# Mutations in a nanobody against a Myroides DUF2185 domain-containing protein

The target is a DUF2185 domain-containing protein from Myroides.

Target sequence: MKIENEQENKAVITSRDIINGKSFISYVYYDEDGDWQFFDGETIKEQDAAVISIQQILTLDTSLRNLPEMEIDTCVTRNSVGDTWQIG

Starting nanobody, numbered sequentially along the chain: QVQLQESGGGLVQAGGSLRLSCAASGSLSGIKQLDWDRQAPGKQRELVATIFTFGGTNYADSVKGRFTISRDNAKNTVYLQMNSLKPEDTAVYYCNAKRYRSVDSHDDYWGQGTQVTVSS

Folding the sequences together gives this model.
């Protein structure tokens, strides 16, 4: 799945720090149900999670259009906003 | 269908502890979030704690530092550890699962609730 092909109003999960611009997305999970999760790392137990739309997360970070075609139950990571996504 | 069954409620003295359980069964595909809500007599139902399937948690300010939500994925069970209980915590506690259709729309699945009574 390419993220640009998702419906704009589809619910996705992210953190409030990402929404508020306090951190950047470095971890993307396309899960076993075909749903998206966006975090600033692999551990989120200290972060408040929030539900927003595909349109909202793409507005927050336009570099998500550079995500590869995602297979079910796969994740990708990067070290900085300008970096290429690495399959993990 | 998603089916939820709460247990572990009871009568406890102030300062005591209880652990609530919520066993989930049925079609769990697409369920990303489980909540504990509570409703005291004559009051509106209020959100107490949230856990996401990936492990993220949120708490109401009134319970932060006293309550802990956790899960056992092998048992499809979510727990609420309630410490330092106060009479104000007296309520029916409900488990809720959410399946989002979109950012603006979700289905809610509710358990039947379990009574928690905290005596002074």
């Amino acid at each position: 799945m390419k993220i640009e092909n998702e419906q704009e109003n589809k619910a996705v999960i992210t953190s409030r720090d990402i929404i508020n611009g306090k951190s950047f997305i470095s971890y993307v999970y396309y899960d076993e149900d075909g749903d998206w999760q966006f975090f600033d790392g692999e551990t989120i137990k200290e972060q408040d999670a929030a539900v927003i739309s595909i349109q909202q997360i793409l507005t927050l970070d336009t570099s998500l259009r550079n995500l590869p075609e995602m297979e079910i139950d796969t994740c990708v990571t990067r070290n900085s906003v300008g970096d290429t996504w690495q399959i993990g | 269908q998603v089916q939820l069954q709460e247990s572990g409620g009871g009568l406890v003295q102030a300062g005591g502890s209880l652990r609530l359980s919520c066993a989930a069964s049925g079609s769990l595909s697409g369920i990303k979030q489980l909540d504990w809500d509570r409703q005291a007599p004559g009051k509106q139902r209020e959100l107490v704690a949230t856990i996401f399937t990936f492990g993220g948690t949120n708490y109401a300010d009134s319970v932060k530092g006293r309550f802990t939500i956790s899960r056992d994925n092998a048992k499809n069970t979510v727990y609420l550890q309630m410490n330092s209980l106060k009479p104000e915590d007296t309520a029916v506690y409900y488990c809720n699962a959410k399946r989002y259709r979109s950012v603006d729309s979700h289905d809610d699945y509710w358990g039947q609730g379990t009574q928690v009574t905290v005596s002074s």

All structures and binding outcomes described here are computed, and none comes from a measurement.

## Step 1: F52W/T53S/F54L/T57Y

The CDR2 mutations F52W/T53S/F54L/T57Y are predicted to improve binding and are carried forward. Trp52 keeps the phenylalanine's packing against target Ile13, Ala49 and Val51 and adds Ala50. Leu54 stays on target Gln37, Phe39 and Ile44, trading Ile13 and Ala49 for Tyr29. Ser53 gains a hydrogen bond to target Gln37, Tyr57 meets target Glu46, and the unchanged Asn58 gains a hydrogen bond to target Asp48. The loop seems to fit this largely hydrophobic patch better, although no single mutation can be credited.

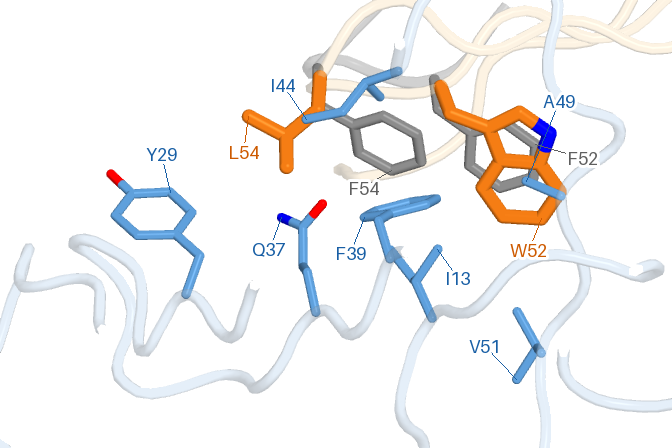
F54L and F52W, with old side chains gray, new ones orange, and target residues, including Ile13, Tyr29, Phe39 and Val51, blue. Dashes in these pictures mark polar contacts in a single prediction; the description keeps to bonds found in a majority of the models.

## Step 2: S29Q

S29Q, in CDR1, is predicted to be harmless but brings no gain and is not kept. Ser29 hydrogen-bonds to target Asp33, whereas the longer glutamine only grazes it, suggesting that this bond is dispensable.

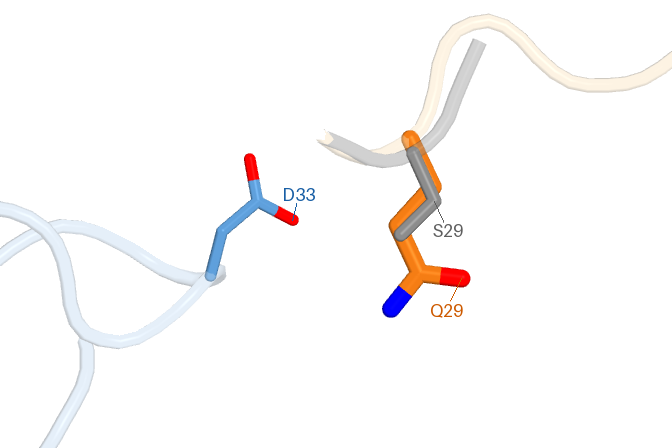
S29Q beside target Asp33.

## Step 3: K32Y/L54V/N58K/V103R

Spanning all three loops, K32Y/L54V/N58K/V103R is computed to be strongly unfavorable and is dropped. The variant cannot be placed reliably, so only the old contacts offer clues. Lys32 forms salt bridges with target Asp31, Asp33 and Asp35, which a neutral tyrosine cannot replace. Arg103 also brings a charge to where valine lies against target Ile52 and Ser53.

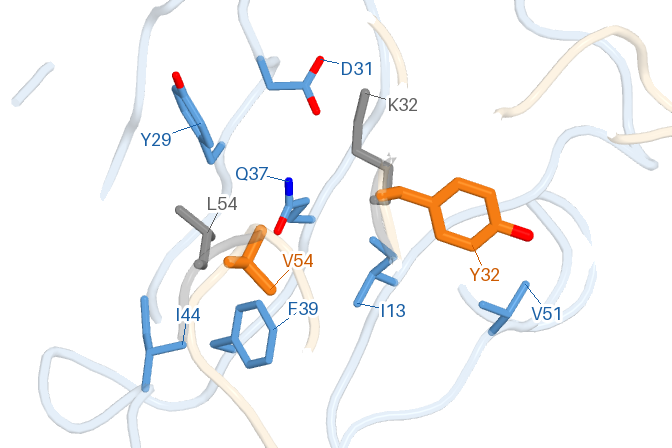
L54V and K32Y laid onto the earlier pose, near target Ile13, Tyr29, Asp31 and Phe39.

## Step 4: W52T/L54H

W52T/L54H is predicted to impair binding severely and is discarded. The new contacts are uncertain, but threonine is much smaller than the tryptophan covering target Ile13 and Val51, and histidine is more polar than the leucine beside target Phe39. Lost hydrophobic packing is a likely cause.

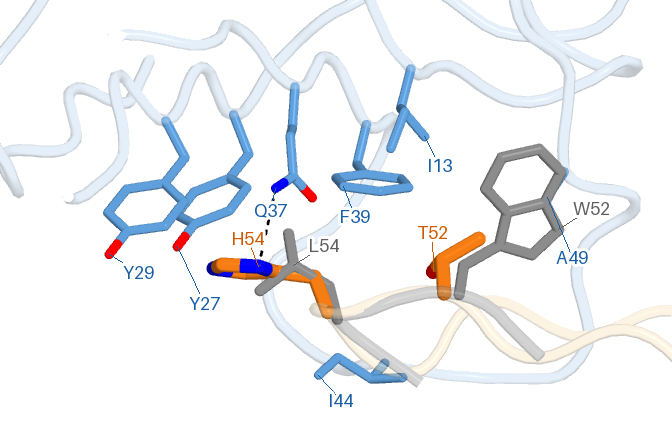
L54H and W52T with target Ile13, Tyr29, Phe39 and Ala49.

## Step 5: S29G/L54D/G55I/Y100A

The set S29G/L54D/G55I/Y100A is predicted to be very harmful and is not adopted. No dependable complex emerges. In the old arrangement, Asp54 would put a charge against target Phe39 and Ile44, and Ala100 would lack the ring that rests on target Ala11 and Val51. Either could contribute.

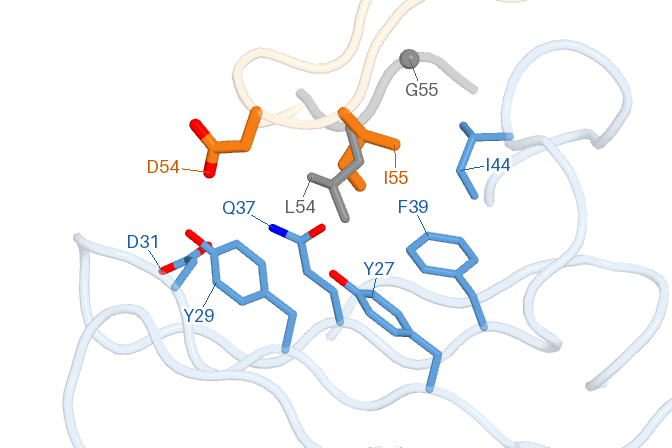
L54D and G55I near target Tyr29, Gln37, Phe39 and Ile44.

## Step 6: Y100L

On its own, the CDR3 mutation Y100L is computed to be unfavorable, so tyrosine stays. Leucine keeps the contact with target Val51 but shifts from Ala11 to Ile13, and binder Asn58 stops packing against target Asp48. Hydrophobic character alone appears insufficient here, perhaps because the longer, flat tyrosine fits the surface better.

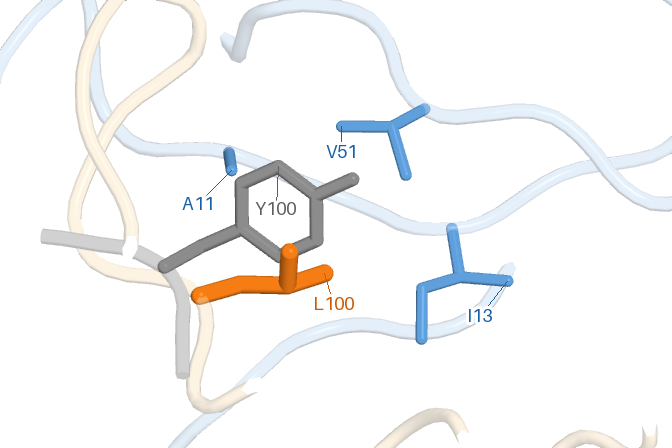
Y100L among target Ala11, Ile13 and Val51.

## Step 7: S29Q/Y57K

S29Q/Y57K is predicted to be helpful and gives the best design so far. Gln29 again gives up the hydrogen bond to target Asp33. Tyr57's packing against target Glu46 is replaced by glancing contacts from lysine to target Lys45, Gln47 and Asp48. Because S29Q alone is neutral in step 2, the gain probably comes from Y57K. The contacts do not explain it, though a positive charge may suit this acidic stretch.

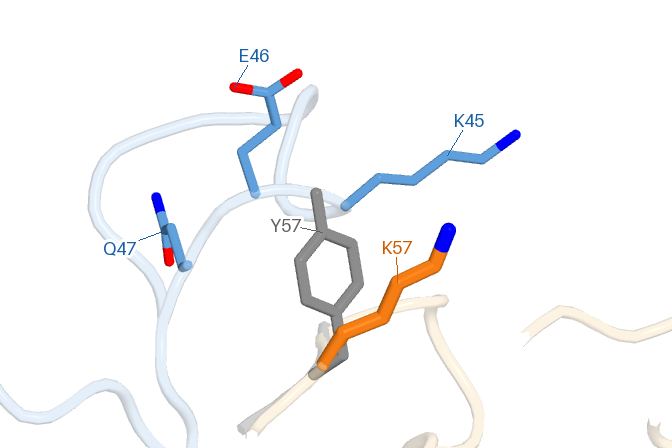
Y57K alongside target Lys45, Glu46 and Gln47.

## Step 8: Q29T/S53D/N58G/V103L

Q29T/S53D/N58G/V103L is predicted to impair binding greatly and is set aside. Its position on the target is unresolved. The mutations replace the side chains that hydrogen-bond to target Gln37 and Asp48, and Asp53 adds negative charge near an already acidic surface, both plausible costs.

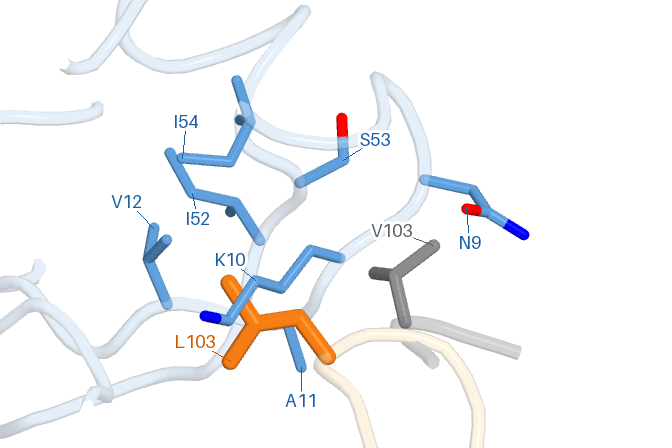
V103L superimposed on the earlier pose, with target Asn9, Ile52 and Ser53.

## Step 9: L54F/G55A/G56L/S102R

The combination L54F/G55A/G56L/S102R is computed to be highly unfavorable and is not retained. Leu56 packs against target Ile44, Lys45, Gln47 and Ala49, where glycine makes little contact. Phe54 exchanges target Tyr29 for Ile13, Arg102 stays on target Asn9, and binder Arg101 gains a backbone hydrogen bond with target Ala11. However, binder Trp52, Ser53 and Tyr100 lose their respective contacts with target Ala50, Gln37 and Ala11. The added bulk may displace interactions worth more than those it creates.

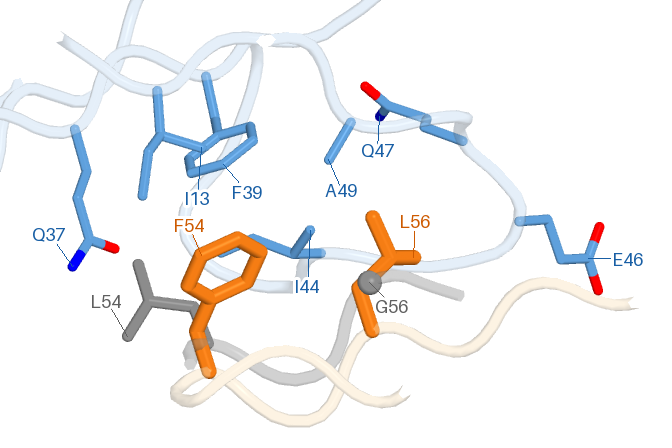
L54F and G56L with target Ile13, Phe39, Ile44 and Gln47.

## Step 10: Y100K/V103S

In CDR3, Y100K/V103S is predicted to be very harmful, and the best design so far stands. There is no trustworthy model of the new contacts. Tyr100 and Val103 cover target Ala11, Val51 and Ile52, a nonpolar surface that a charged lysine and a small, polar serine probably match poorly.

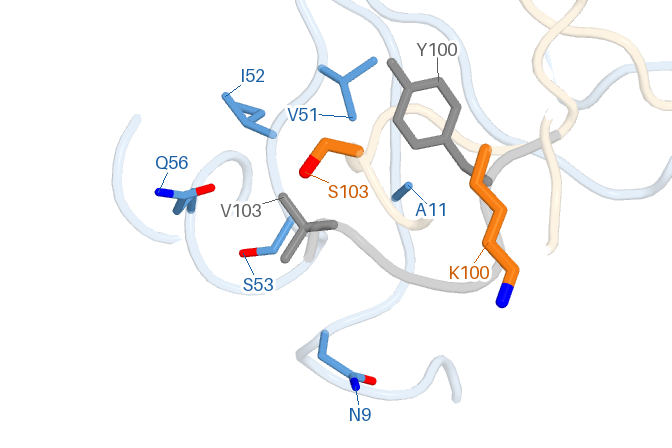
V103S and Y100K placed on the earlier pose, near target Asn9, Ala11, Val51 and Ile52.

## Step 11: G30S/K32R

The CDR1 pair G30S/K32R is predicted to impair binding sharply and is dropped. The variant has no reliable placement, even though the positive charge is preserved. Arginine's broader tip may not fit among target Asp31, Asp33 and Asp35 as lysine does, or serine may disturb the backbone hydrogen bond from Gly30 to target Asp33.

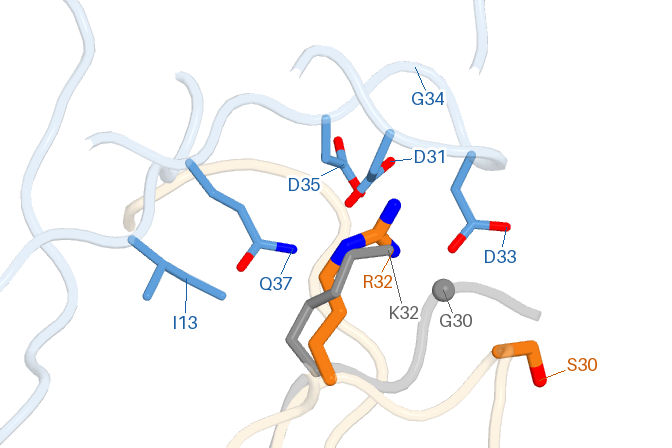
K32R and G30S overlaid on the earlier pose, beside target Asp31, Asp33 and Asp35.

## Step 12: G30R/S53R/G55D/N58G

G30R/S53R/G55D/N58G is computed to be strongly unfavorable and is discarded. With the bound arrangement uncertain, the cause is open. Replacing two glycines may restrict the loops, arginine may be too large for Ser53's place beside target Gln37, and Gly58 has no side chain to offer target Asp48.

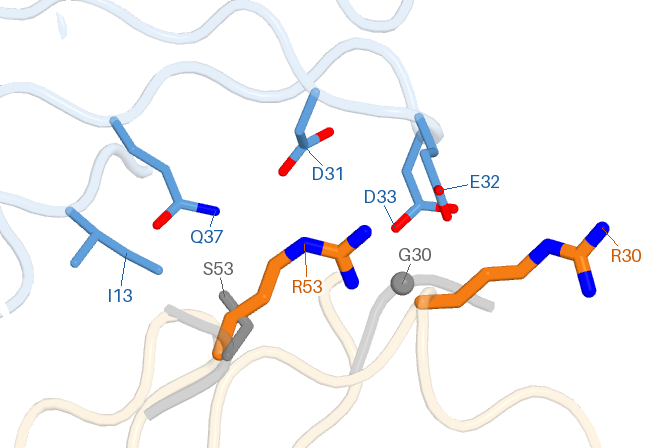
G30R and S53R laid onto the earlier pose, with target Glu32, Asp33 and Gln37.

## Step 13: Q29S/W52F/L54R/K98R

Together, Q29S/W52F/L54R/K98R are predicted to be very harmful, and none is kept. Ser29 regains its hydrogen bond to target Asp33, but Phe52 loses target Ala50, Arg54 loses target Phe39, and Asn58 no longer hydrogen-bonds to target Asp48. Binder position 98 makes no lasting contact in either form. A charge in the hydrophobic site of Leu54 is a plausible cause, though it is not tested alone.

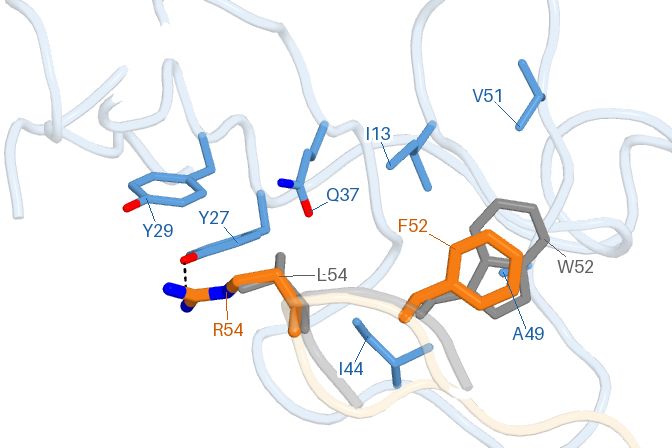
L54R and W52F against target Ile13, Tyr29, Ile44 and Val51.

## Step 14: G56S/Y100W/S102G/V103W

G56S/Y100W/S102G/V103W is predicted to impair binding severely and is not carried forward. The new interface cannot be modelled with confidence. Two tryptophans may crowd the place where CDR3 meets target Ala11, Val51 and Ile52, while Gly102 removes the serine that rests on target Asn9.

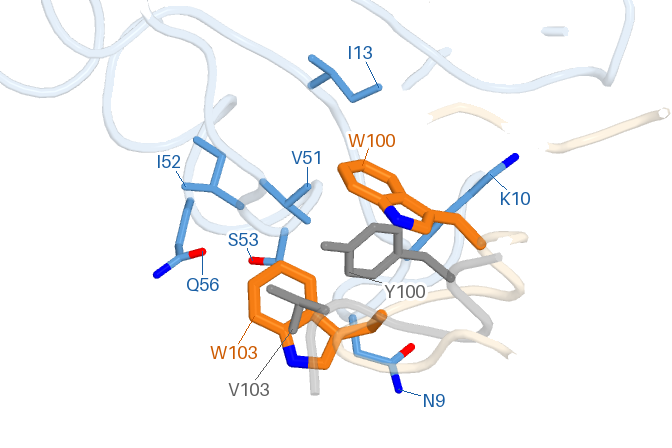
V103W and Y100W set on the earlier pose, near target Asn9, Val51 and Ile52.

## Step 15: S53F/L54F/G56Y/N58L

Within CDR2, S53F/L54F/G56Y/N58L is computed to be highly unfavorable and is set aside. Phe53 and Leu58 forfeit the hydrogen bonds to target Gln37 and Asp48 without finding stable packing, and Tyr56 only brushes the surface. Phe54 trades target Tyr29 and Gln37 for Ile13 and Ala49, while Trp52 loses target Ala50. Hydrophobic bulk seems a poor substitute for this loop's polar contacts.

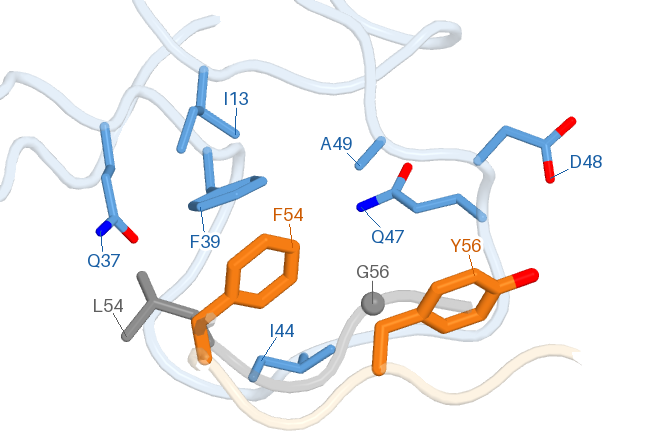
L54F and G56Y with target Ile13, Phe39, Gln47 and Asp48.

## Step 16: G30P

G30P is predicted to be harmful, so glycine remains. The backbone hydrogen bond to target Asp33 disappears, consistent with proline having no amide hydrogen to donate. A new hydrogen bond from binder Gln29 to target Glu32 apparently does not compensate.

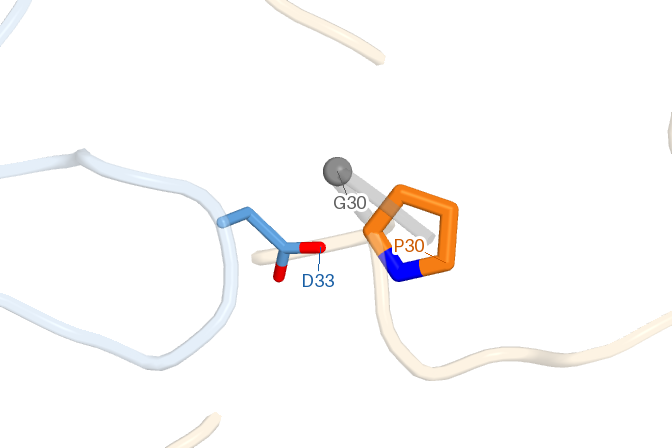
G30P next to target Asp33.

## Step 17: G56S

Alone, G56S is predicted to improve binding and joins the best design so far. Glycine only skims target Ile44, Lys45 and Gln47, whereas serine hydrogen-bonds to the Ile44 backbone. This bond appears to outweigh the loss of Leu54's packing against target Ile44 and Asn58's hydrogen bond to target Asp48. The result suggests that the CDR3 mutations drive the decline in step 14.

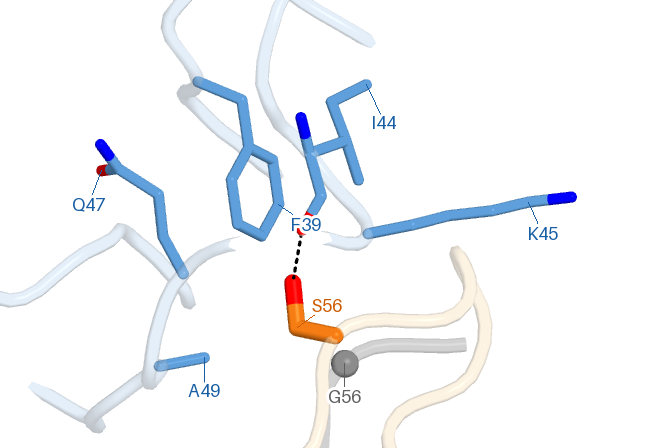
G56S near target Ile44, Lys45 and Gln47.

## Step 18: W52F/S56G

The double reversion W52F/S56G is computed to be unfavorable and is not kept. Phe52 touches the same target residues as tryptophan, with a smaller ring, and Gly56 loses the hydrogen bond to target Ile44. Leu54 regains target Ile44 and Lys57 forms backbone hydrogen bonds with target Gln47 and Ala49, while Asn58 stops packing against target Asp48. Losing Ser56 probably contributes, given step 17, but the share due to W52F is unknown.

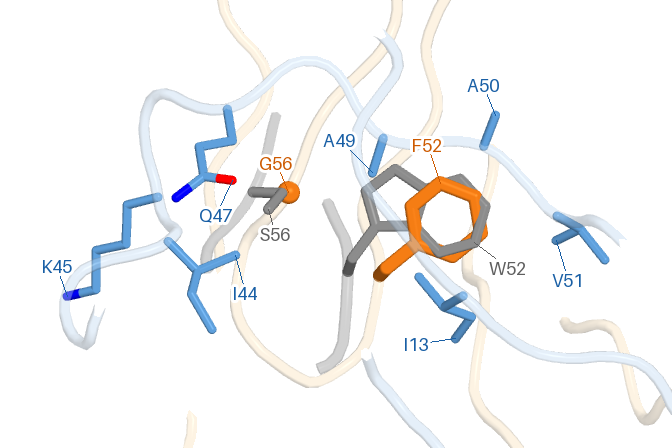
W52F and S56G with target Ile13, Ile44, Ala49 and Val51.

## The final design and what the predictions favor

The best design overall comes from step 17 and carries S29Q/F52W/T53S/F54L/G56S/T57K. It is predicted to bind far better than the starting nanobody, with a confidently modelled interface.

Final sequence: QVQLQESGGGLVQAGGSLRLSCAASGSLQGIKQLDWDRQAPGKQRELVATIWSLGSKNYADSVKGRFTISRDNAKNTVYLQMNSLKPEDTAVYYCNAKRYRSVDSHDDYWGQGTQVTVSS

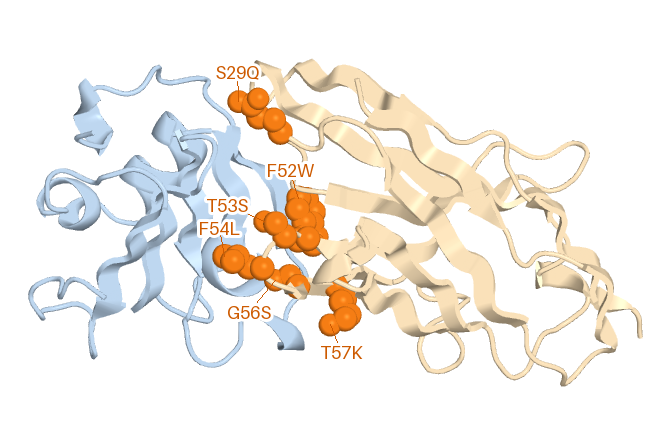
The final complex, with the target pale blue, the binder pale orange and side chains that differ from the start as orange spheres.

In CDR1, the predictions favor Lys32 facing target Asp31, Asp33 and Asp35, and Gly30 with its backbone free to hydrogen-bond. Position 29 accepts serine or glutamine. In CDR3, they favor aromatic Tyr100 on target Ala11 and Val51, small Ser102 on target Asn9, and compact Val103, which pairs with the backbone of that asparagine and lies against target Ile52 and Ser53.

In CDR2, the favored pattern mixes hydrophobic and small polar side chains. Trp52 covers target Ile13 and Ala49 to Val51, and Leu54 sits against target Tyr29, Gln37 and Phe39. Around them, Ser53 hydrogen-bonds to target Gln37, and Ser56 and Asn58 to the target backbone at Ile44 and Ala49. Lysine is preferred to tyrosine at position 57.

The predictions argue against proline at binder position 30 and leucine at 100. Less directly, since the evidence comes from combined mutations, they also argue against replacing Lys32, putting charged or polar residues at 52, 54 or 103, and adding bulk at 53, 56 or 103.